# Mutating a nanobody against an Algoriphagus DUF4783 protein

The target was a DUF4783 domain-containing protein from Algoriphagus, possibly a single domain of it. The site lay mostly on β-strands, with aromatic and aliphatic side chains beside polar and charged ones.

Target sequence: MIYLILAAFISLGNPVDEVKVESIDPIVEALDRGSSSELAQYFDSSIQLNLNGKQGSYSSSQAEQVLKEFFRQNPPNSFAVVYSSQKNSRVNSYVGNYQSINRLFKVFLKVNEKDNSIRLYSLEFVAG

Starting nanobody: EVQLVESGGGLVQAGGSLRLSCVASGINTARNNSAWYRQPPGNERDWVATIFIPFKFIADSVKGRFTVSRDNAKNTLYLQMNSLEPEDTATYYCWDMEGEIWGQGTLVTVSS

Predicted complex (target, then binder):
């Protein structure tokens, strides 16, 4: 018996005329799965990373590789946003808890809006 | 030139207080994320506190004892450290995220 999921994309309701990412849900989901490749879809052209004190400015592809290794060493059990803040009536800064098996990280992330989509340009993981 | 300069460190007895300052020059940090880290002797650099505008976050190990603030007119980040314990002994560094720059550090020694 094959349980293969029939991935029927049903375009019900409003057409996605604007695939306008006005929330960070996809970024949260990528962090929750520990998927650098999914997360990289939302990077700005460059992104500032701070991985527990090791920081730098990276191209999108460099950041994907650095984060791939970070997620391998620190696989997530869960990730959840716990605070957000607004600037000019737009939520652009977020704090989350990234629970790995051995360690809790606070995650600080910042997004901006480009072309009606949200782009991640700053991501920090700090232990404690 | 762009630099951050920490000050206010020194020797203090357990239970005492210190206020660290981080003065930025060559860069306006008023709208930047900023942080304090510390490196205990022989150990890795640990996160202490962050201003992630407009939020402030304090590491659990020092919550209730340390506070972080900024005076934008003076381009200065502060760390107020109260009820100091010997395990707070470390070199304290400030970090400006948008400037991508660390300070040189200021040594805090807490004696029992």
């Amino acid at each position: 018996m094959i349980y293969l999921i029939l991935a029927a994309f049903i375009s019900l309701g409003n057409p996605v005329d604007e695939v306008k990412v006005e929330s960070i849900d996809p970024i949260v989901e990528a962090l929750d799965r520990g998927s650098s490749s999914e997360l990289a879809q939302y990077f700005d052209s460059s992104i500032q990373l701070n991985l527990n004190g090791k920081q730098g400015s990276y191209s999108s592809s460099q950041a994907e590789q650095v984060l791939k290794e970070f997620f391998r060493q620190n696989p997530p059990n869960s990730f959840a946003v716990v605070y957000s803040s607004q600037k000019n009536s737009r939520v652009n800064s977020y704090v989350g808890n990234y629970q790995s098996i051995n360690r809790l990280f606070k995650v600080f992330l910042k997004v901006n809006e480009k072309d009606n989509s949200i782009r991640l340009y700053s991501l920090e993981f700090v232990a404690g | 030139e762009v630099q951050l300069v920490e000050s206010g460190g020194g020797l203090v007895q357990a239970g005492g207080s210190l206020r660290l300052s981080c003065v930025a020059s060559g860069i306006n940090t008023a709208r930047n994320n900023s942080a304090w880290y510390r490196q205990p002797p022989g150990n890795e650099r640990d996160w202490v506190a962050t201003i992630f505008i407009p939020f402030k976050f304090i590491a659990d190990s020092v919550k209730g004892r340390f506070t972080v603030s900024r005076d934008n007119a003076k381009n200065t980040l502060y760390l107020q450290m109260n009820s100091l314990e010997p395990e707070d002994t470390a070199t304290y560094y400030c970090w400006d995220m948008e400037g991508e720059i660390w300070g040189q550090g200021t040594l805090v020694t807490v004696s029992s």

All structures and outcomes here were computed, not measured. Numbering runs sequentially along each chain, without an antibody scheme. Each candidate was built from and compared with the reference, the best design so far.

## Candidate 1: Arg50, His52 and His55

CDR2 received arginine in place of Thr50 and histidines in place of Phe52 and Phe55. On the target, Thr50 had touched Phe108, Phe52 had covered Ser93, Phe108 and Lys110, and Phe55 had met Tyr83. Predicted affinity fell, and no reliable pose emerged. Three polar replacements may have suited this aromatic patch poorly.

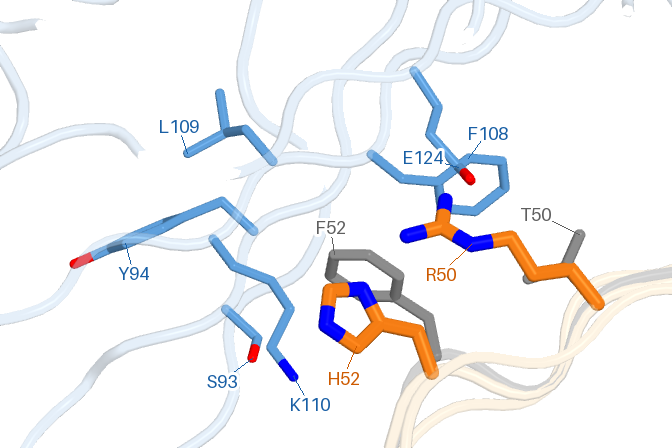
His52 and Arg50 overlaid on the earlier pose near target Phe108 and Lys110, with old side chains gray, new ones orange and target residues blue. The close-ups each come from a single predicted structure, whose polar contacts are dashed; the discussion ignores those that don't recur across predictions.

## Candidate 2: Trp33, Ser59 and Gln95

Tryptophan went in place of Asn33, serine in place of Ala59 and glutamine in place of Trp95. The first two had grazed target Lys110 and Gly128, respectively, while Trp95 lay against target Gln55. The candidate was predicted to bind worse, with no dependable pose to show why.

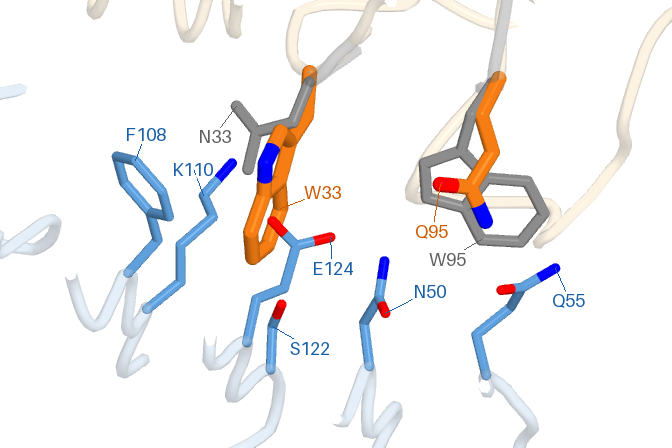
Trp33 and Gln95 overlaid on the earlier pose near target Gln55 and Lys110.

## Candidate 3: Ser97

This candidate had serine in place of Met97, a CDR3 residue resting on target Glu124. Predicted affinity was about unchanged. Serine only brushed target Gln48 and Glu124, and binder Glu98 lost its salt bridge to target Lys110. New hydrogen bonds from Asn33 and Trp95 to target Lys110 and Gln55 may have compensated. The reference kept methionine.

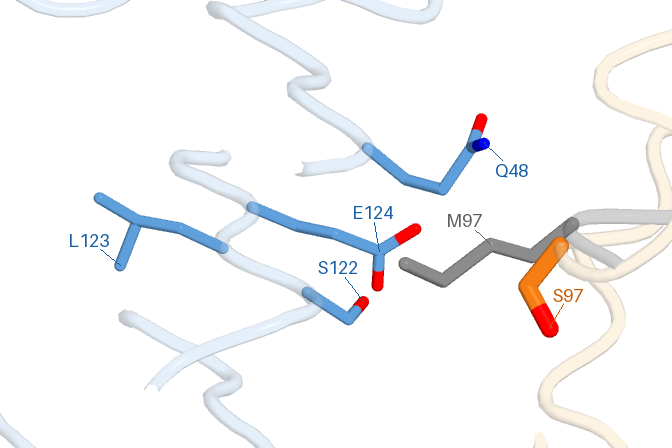
Serine in place of Met97, with target Gln48 and Glu124.

## Candidate 4: Met52

Methionine stood in place of Phe52, whose ring had contacted target Ser93, Phe108 and Lys110. By the model, this nanobody was less likely to bind. Its pose was uncertain, but a flexible chain plausibly replaced a flat ring poorly.

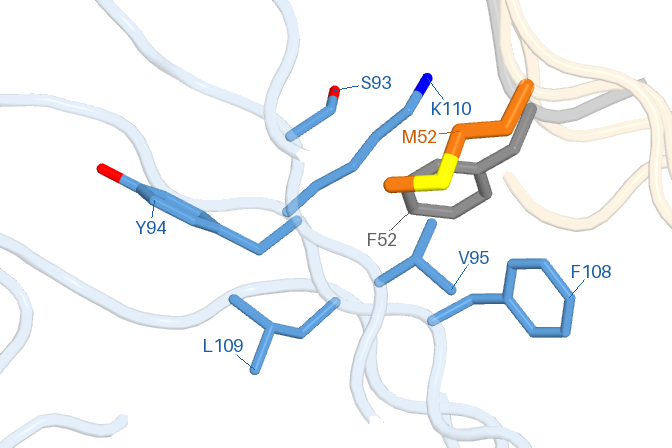
Methionine in place of Phe52, with target Ser93, Phe108 and Lys110.

## Candidate 5: His54, Pro57 and Phe97

The mutations were histidine in place of Pro54, proline in place of Phe57 and phenylalanine in place of Met97. On the target, Pro54 had skimmed Ser85, Phe57 had covered Tyr83, Val95 and Phe108, and Met97 had met Glu124. The candidate came out behind in the prediction, without a trustworthy pose. Proline may have distorted the CDR2 backbone, though its effect was not isolated.

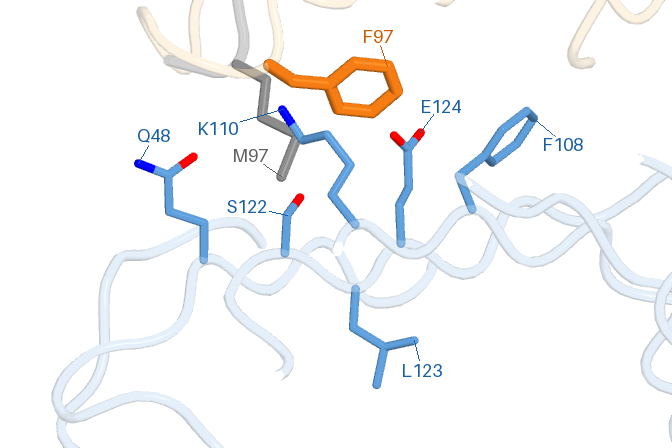
Phenylalanine in place of Met97, with target Gln48 and Glu124.

## Candidate 6: Tyr33, Leu52 and Asp98

Tyrosine went in place of Asn33, leucine in place of Phe52 and aspartate in place of Glu98. All three originals had reached target Lys110, Glu98 through a salt bridge. Predicted affinity dropped. The pose was unresolved, so disruption around that lysine was only a possibility.

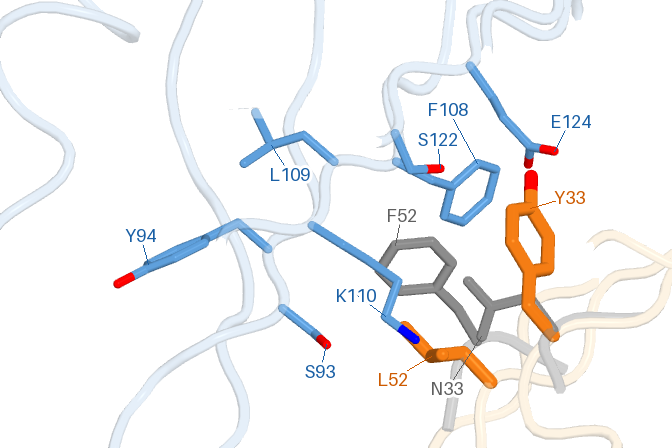
Leu52 and Tyr33 overlaid on the earlier pose near target Phe108 and Lys110.

## Candidate 7: Tyr33, Thr53 and Gln95

Tyrosine in place of Asn33 came with threonine in place of Ile53 and glutamine in place of Trp95. The first two had lightly touched target Lys110 and Ser85, and Trp95 had leaned on target Gln55. Binding was predicted to be worse, and the model settled on no clear pose. Losing the broad indole surface may have contributed.

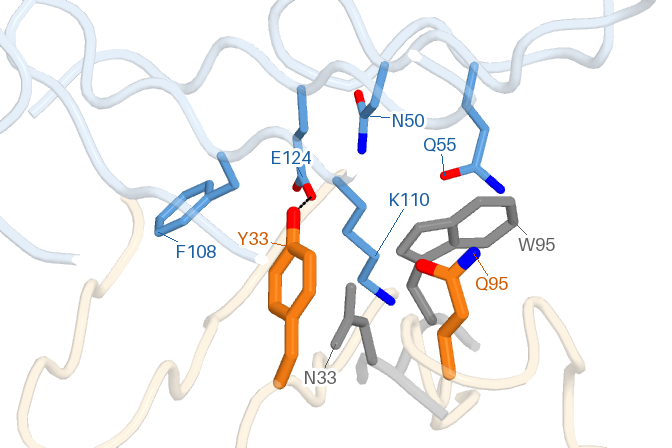
Tyr33 and Gln95, with target Asn50, Gln55 and Lys110.

## Candidate 8: Ala52 and Ser95

Alanine in place of Phe52 and serine in place of Trp95 removed rings that had met the target around Phe108 and at Gln55. The model found binding less likely and could not place the nanobody reliably. Such short side chains probably left too little packing surface.

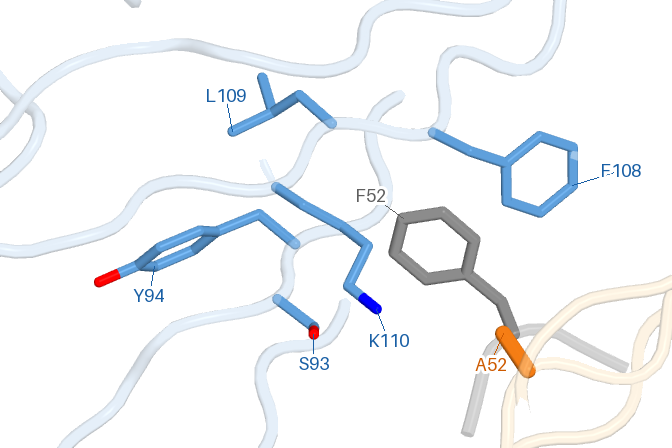
Ala52 overlaid on the earlier pose near target Ser93 and Phe108.

## Candidate 9: Ile50, Tyr55 and Tyr57

CDR2 took isoleucine in place of Thr50 and tyrosines in place of Phe55 and Phe57. Together, the originals had covered target Tyr83, Val95 and Phe108. This combination came out behind in the prediction. Added bulk may have crowded the patch, but there was no firm pose to check.

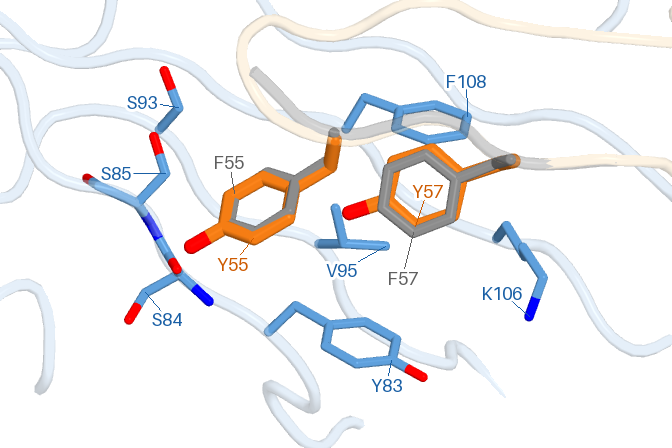
Tyr55 and Tyr57 overlaid on the earlier pose near target Tyr83, Val95 and Phe108.

## Candidate 10: Leu53

Leucine went in place of Ile53, which had only grazed target Ser85. Predicted affinity fell, and the pose became uncertain. So marginal a contact did not explain the result.

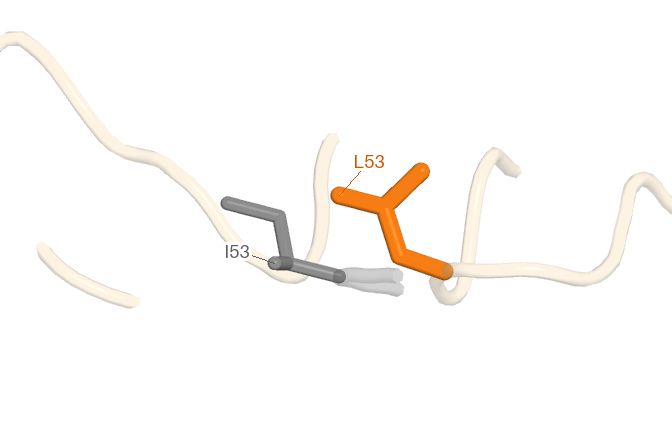
Leucine in place of Ile53, with no target residue near enough to draw.

## Candidate 11: Tyr33, Trp52 and Leu55

This candidate carried tyrosine in place of Asn33, tryptophan in place of Phe52 and leucine in place of Phe55. Asn33 had brushed target Lys110, while the rings spanned target Tyr83, Ser93, Phe108 and Lys110. It was predicted to bind worse and lacked a convincing pose. Tryptophan may have been too large, although the other mutations could also have been responsible.

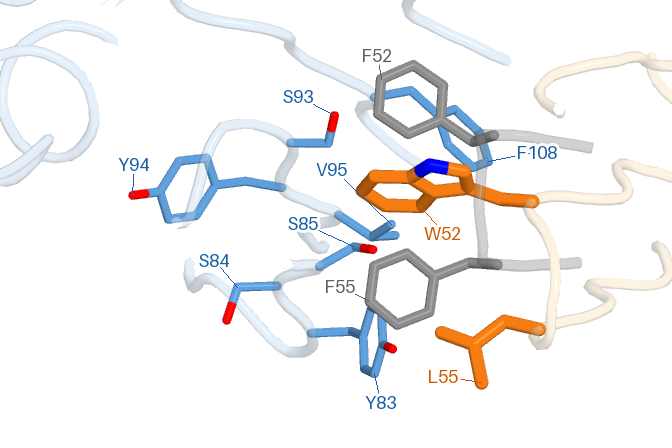
Trp52 and Leu55, with target Tyr83, Ser93 and Phe108.

## Candidate 12: Val57

Valine went in place of Phe57, which had rested on target Tyr83, Val95 and Phe108. Predicted affinity rose sharply, and this became the reference.

Valine sat against target Lys106 and Phe108. Binder Phe55 now reached target Val95, and Trp47 and Ala59 settled against target Ala127 and Gly128, although Asp60 lost its backbone hydrogen bond to that glycine. A compact, strand-favoring side chain probably let its neighbors fit more closely.

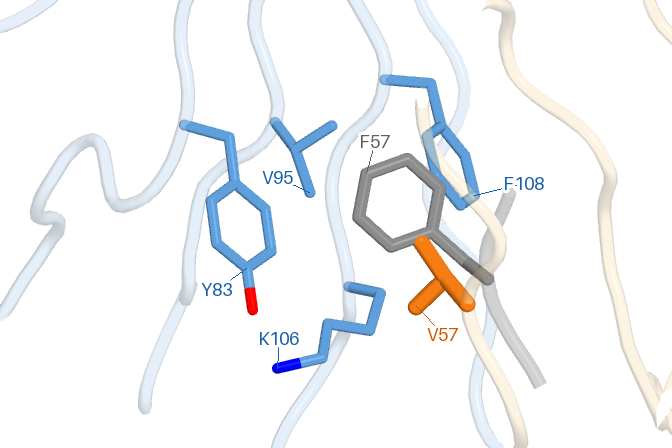
Valine in place of Phe57, with target Tyr83, Val95, Lys106 and Phe108.

## Candidate 13: Leu52

Leucine was tried alone in place of Phe52, which now contacted target Ser93, Val95, Phe108, Leu109 and Lys110. By the model, binding was far less likely, and no reliable pose remained. Together with the methionine result, this suggested that hydrophobicity could not substitute for the ring's shape.

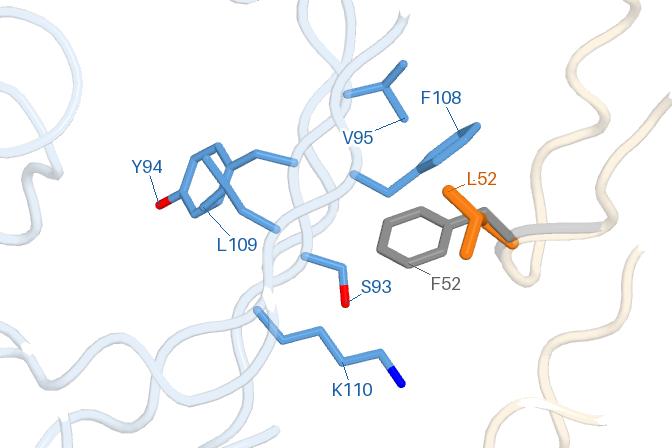
Leu52 overlaid on the earlier pose near target Val95, Phe108 and Lys110.

## Candidate 14: His33, Asp98 and Gln100

Histidine went in place of Asn33, aspartate in place of Glu98 and glutamine in place of Glu100. Asn33 had skimmed target Lys110, Glu98 had formed a salt bridge with it, and Glu100 now scarcely reached target Gln48. The candidate was predicted to bind better, and all three mutations were kept.

His33 packed against target Glu124 and hydrogen-bonded to it. Asp98 retained the salt bridge while its backbone bonded to target Gln48, and Gln100 bonded to the backbone of target Gly56. Binder Met97 also gained contact with target Gln48 and Leu49. The richer polar network probably helped, though no single mutation could be credited.

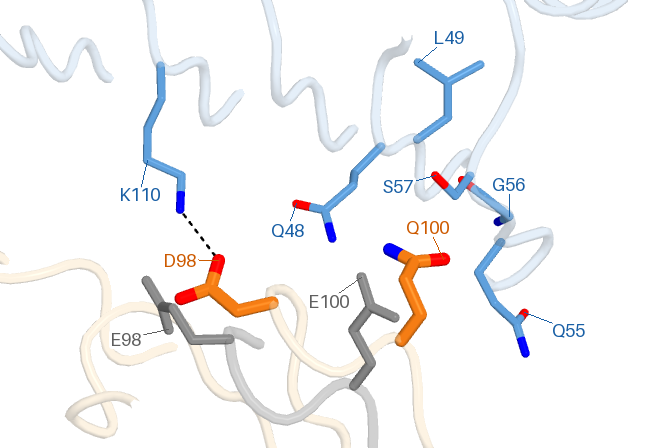
Gln100 and Asp98, with target Gln48, Gly56 and Lys110.

## Candidate 15: Leu31 and Tyr55

Leucine in place of Arg31 accompanied tyrosine in place of Phe55. Arg31, in CDR1, had made no lasting contact, whereas Phe55 lay on target Tyr83, Ser84, Ser85 and Val95. The pair came out ahead in the prediction and entered the reference.

Tyr55 met target Tyr83, Val95 and Phe108, while Leu31 found no steady partner. Binder Pro54 moved from target Ser85 to Tyr83, and His33 gained a hydrogen bond to target Lys110. Better seating on the aromatic patch seemed likely, but an indirect effect of Leu31 remained possible.

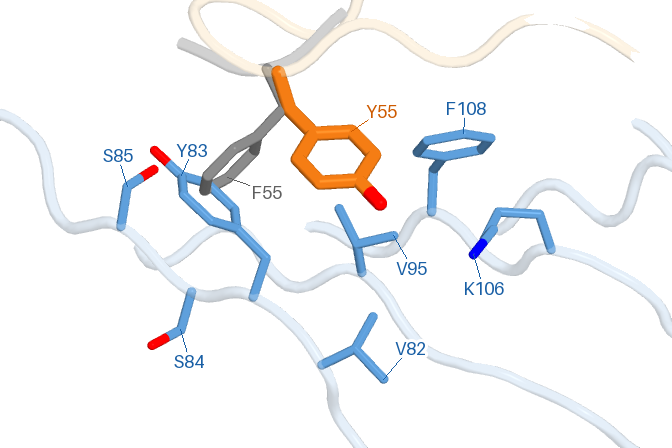
Tyrosine in place of Phe55, with target Tyr83, Val95 and Phe108.

## Candidate 16: Ser97 and Asn99

CDR3 received serine in place of Met97 and asparagine in place of Gly99. Methionine had spanned target Gln48, Leu49, Asn50 and Glu124, while glycine had no persistent contact. Predicted affinity fell steeply.

Ser97 merely grazed target Lys110, Asn99 made no stable contact, and the hydrogen bonds from Asp98 and Gln100 to target Gln48 and Gly56 disappeared. Serine had been tolerated earlier, so methionine may have mattered more once its contacts broadened, or replacing glycine may have strained the loop.

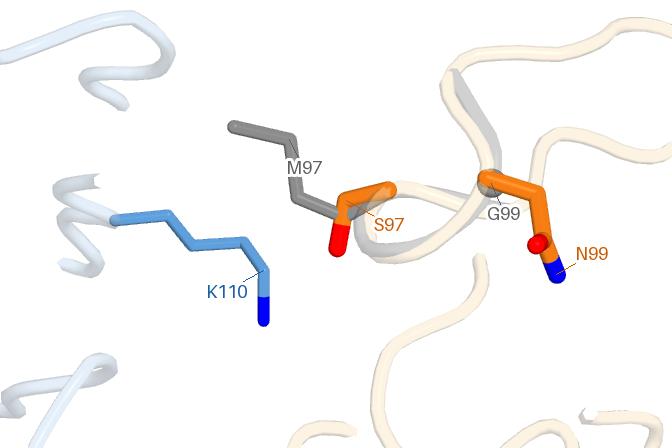
Ser97 and Asn99 near target Lys110, with the old binder overlaid on the new pose.

## Candidate 17: Thr52, Ser97 and Leu100

Threonine went in place of Phe52, serine in place of Met97 and leucine in place of Gln100. On the target, Phe52 had covered the Phe108 patch, Met97 had spanned Gln48 to Asn50 and Glu124, and Gln100 had bonded to Gly56. The candidate was predicted to bind far worse.

The pose shifted, leaving Thr52 with only glancing contacts, Ser97 against target Lys110 and Leu100 against target Gln48. Leucine could not supply glutamine's hydrogen bond, and His33 lost its bond to target Lys110. Shrinking two packing residues together probably unseated the nanobody.

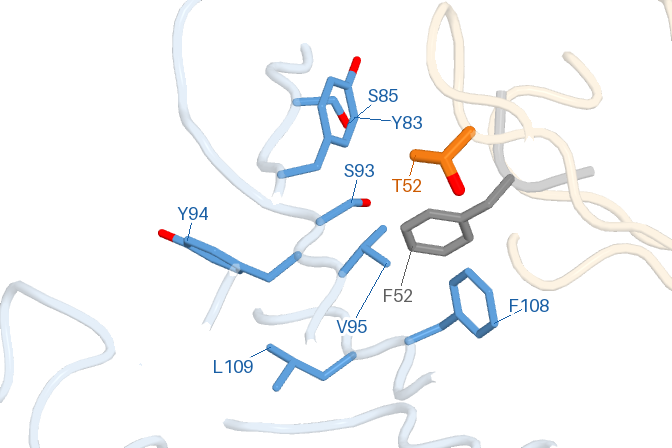
Threonine in place of Phe52, with target Tyr83, Ser93 and Phe108.

## The resulting design and what the target favors

Candidate 15 was the best overall, predicted to bind far better than the start and modelled with a confident interface. It carried Leu31, His33, Tyr55, Val57, Asp98 and Gln100.

Final nanobody: EVQLVESGGGLVQAGGSLRLSCVASGINTALNHSAWYRQPPGNERDWVATIFIPYKVIADSVKGRFTVSRDNAKNTLYLQMNSLEPEDTATYYCWDMDGQIWGQGTLVTVSS

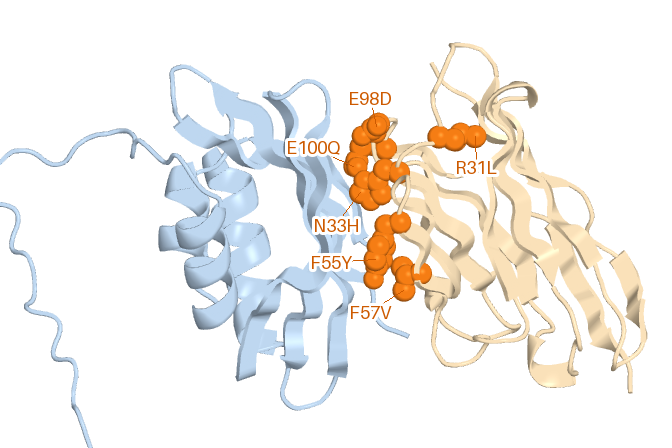
The final complex, with the target pale blue, the binder pale orange and side chains that differ from the start as orange spheres.

Over the target's Tyr83, Val95 and Phe108 patch, the predictions favored a CDR2 with phenylalanine at 52, an aromatic ring at 55 and compact valine at 57, the only mutation to raise predicted affinity when made alone.

On the polar side, they favored His33 hydrogen-bonding to target Lys110 and Glu124, an acid at 98 pairing with that lysine, and Gln100 reaching the backbone of target Gly56, with Trp95 and Met97 providing packing. The unmutated framework also took part: Tyr37 and Trp102 bonded to target Asn50 and Gln55, Trp47 covered the target's C-terminus, and Asp60 again bonded to the backbone of target Gly128.

The predictions disfavored every tested replacement of binder Phe52, as well as leucine at 53. On evidence from combined mutations only, they also argued against small or polar residues at 95 and against shortening Met97 once CDR3 had made its wider contacts.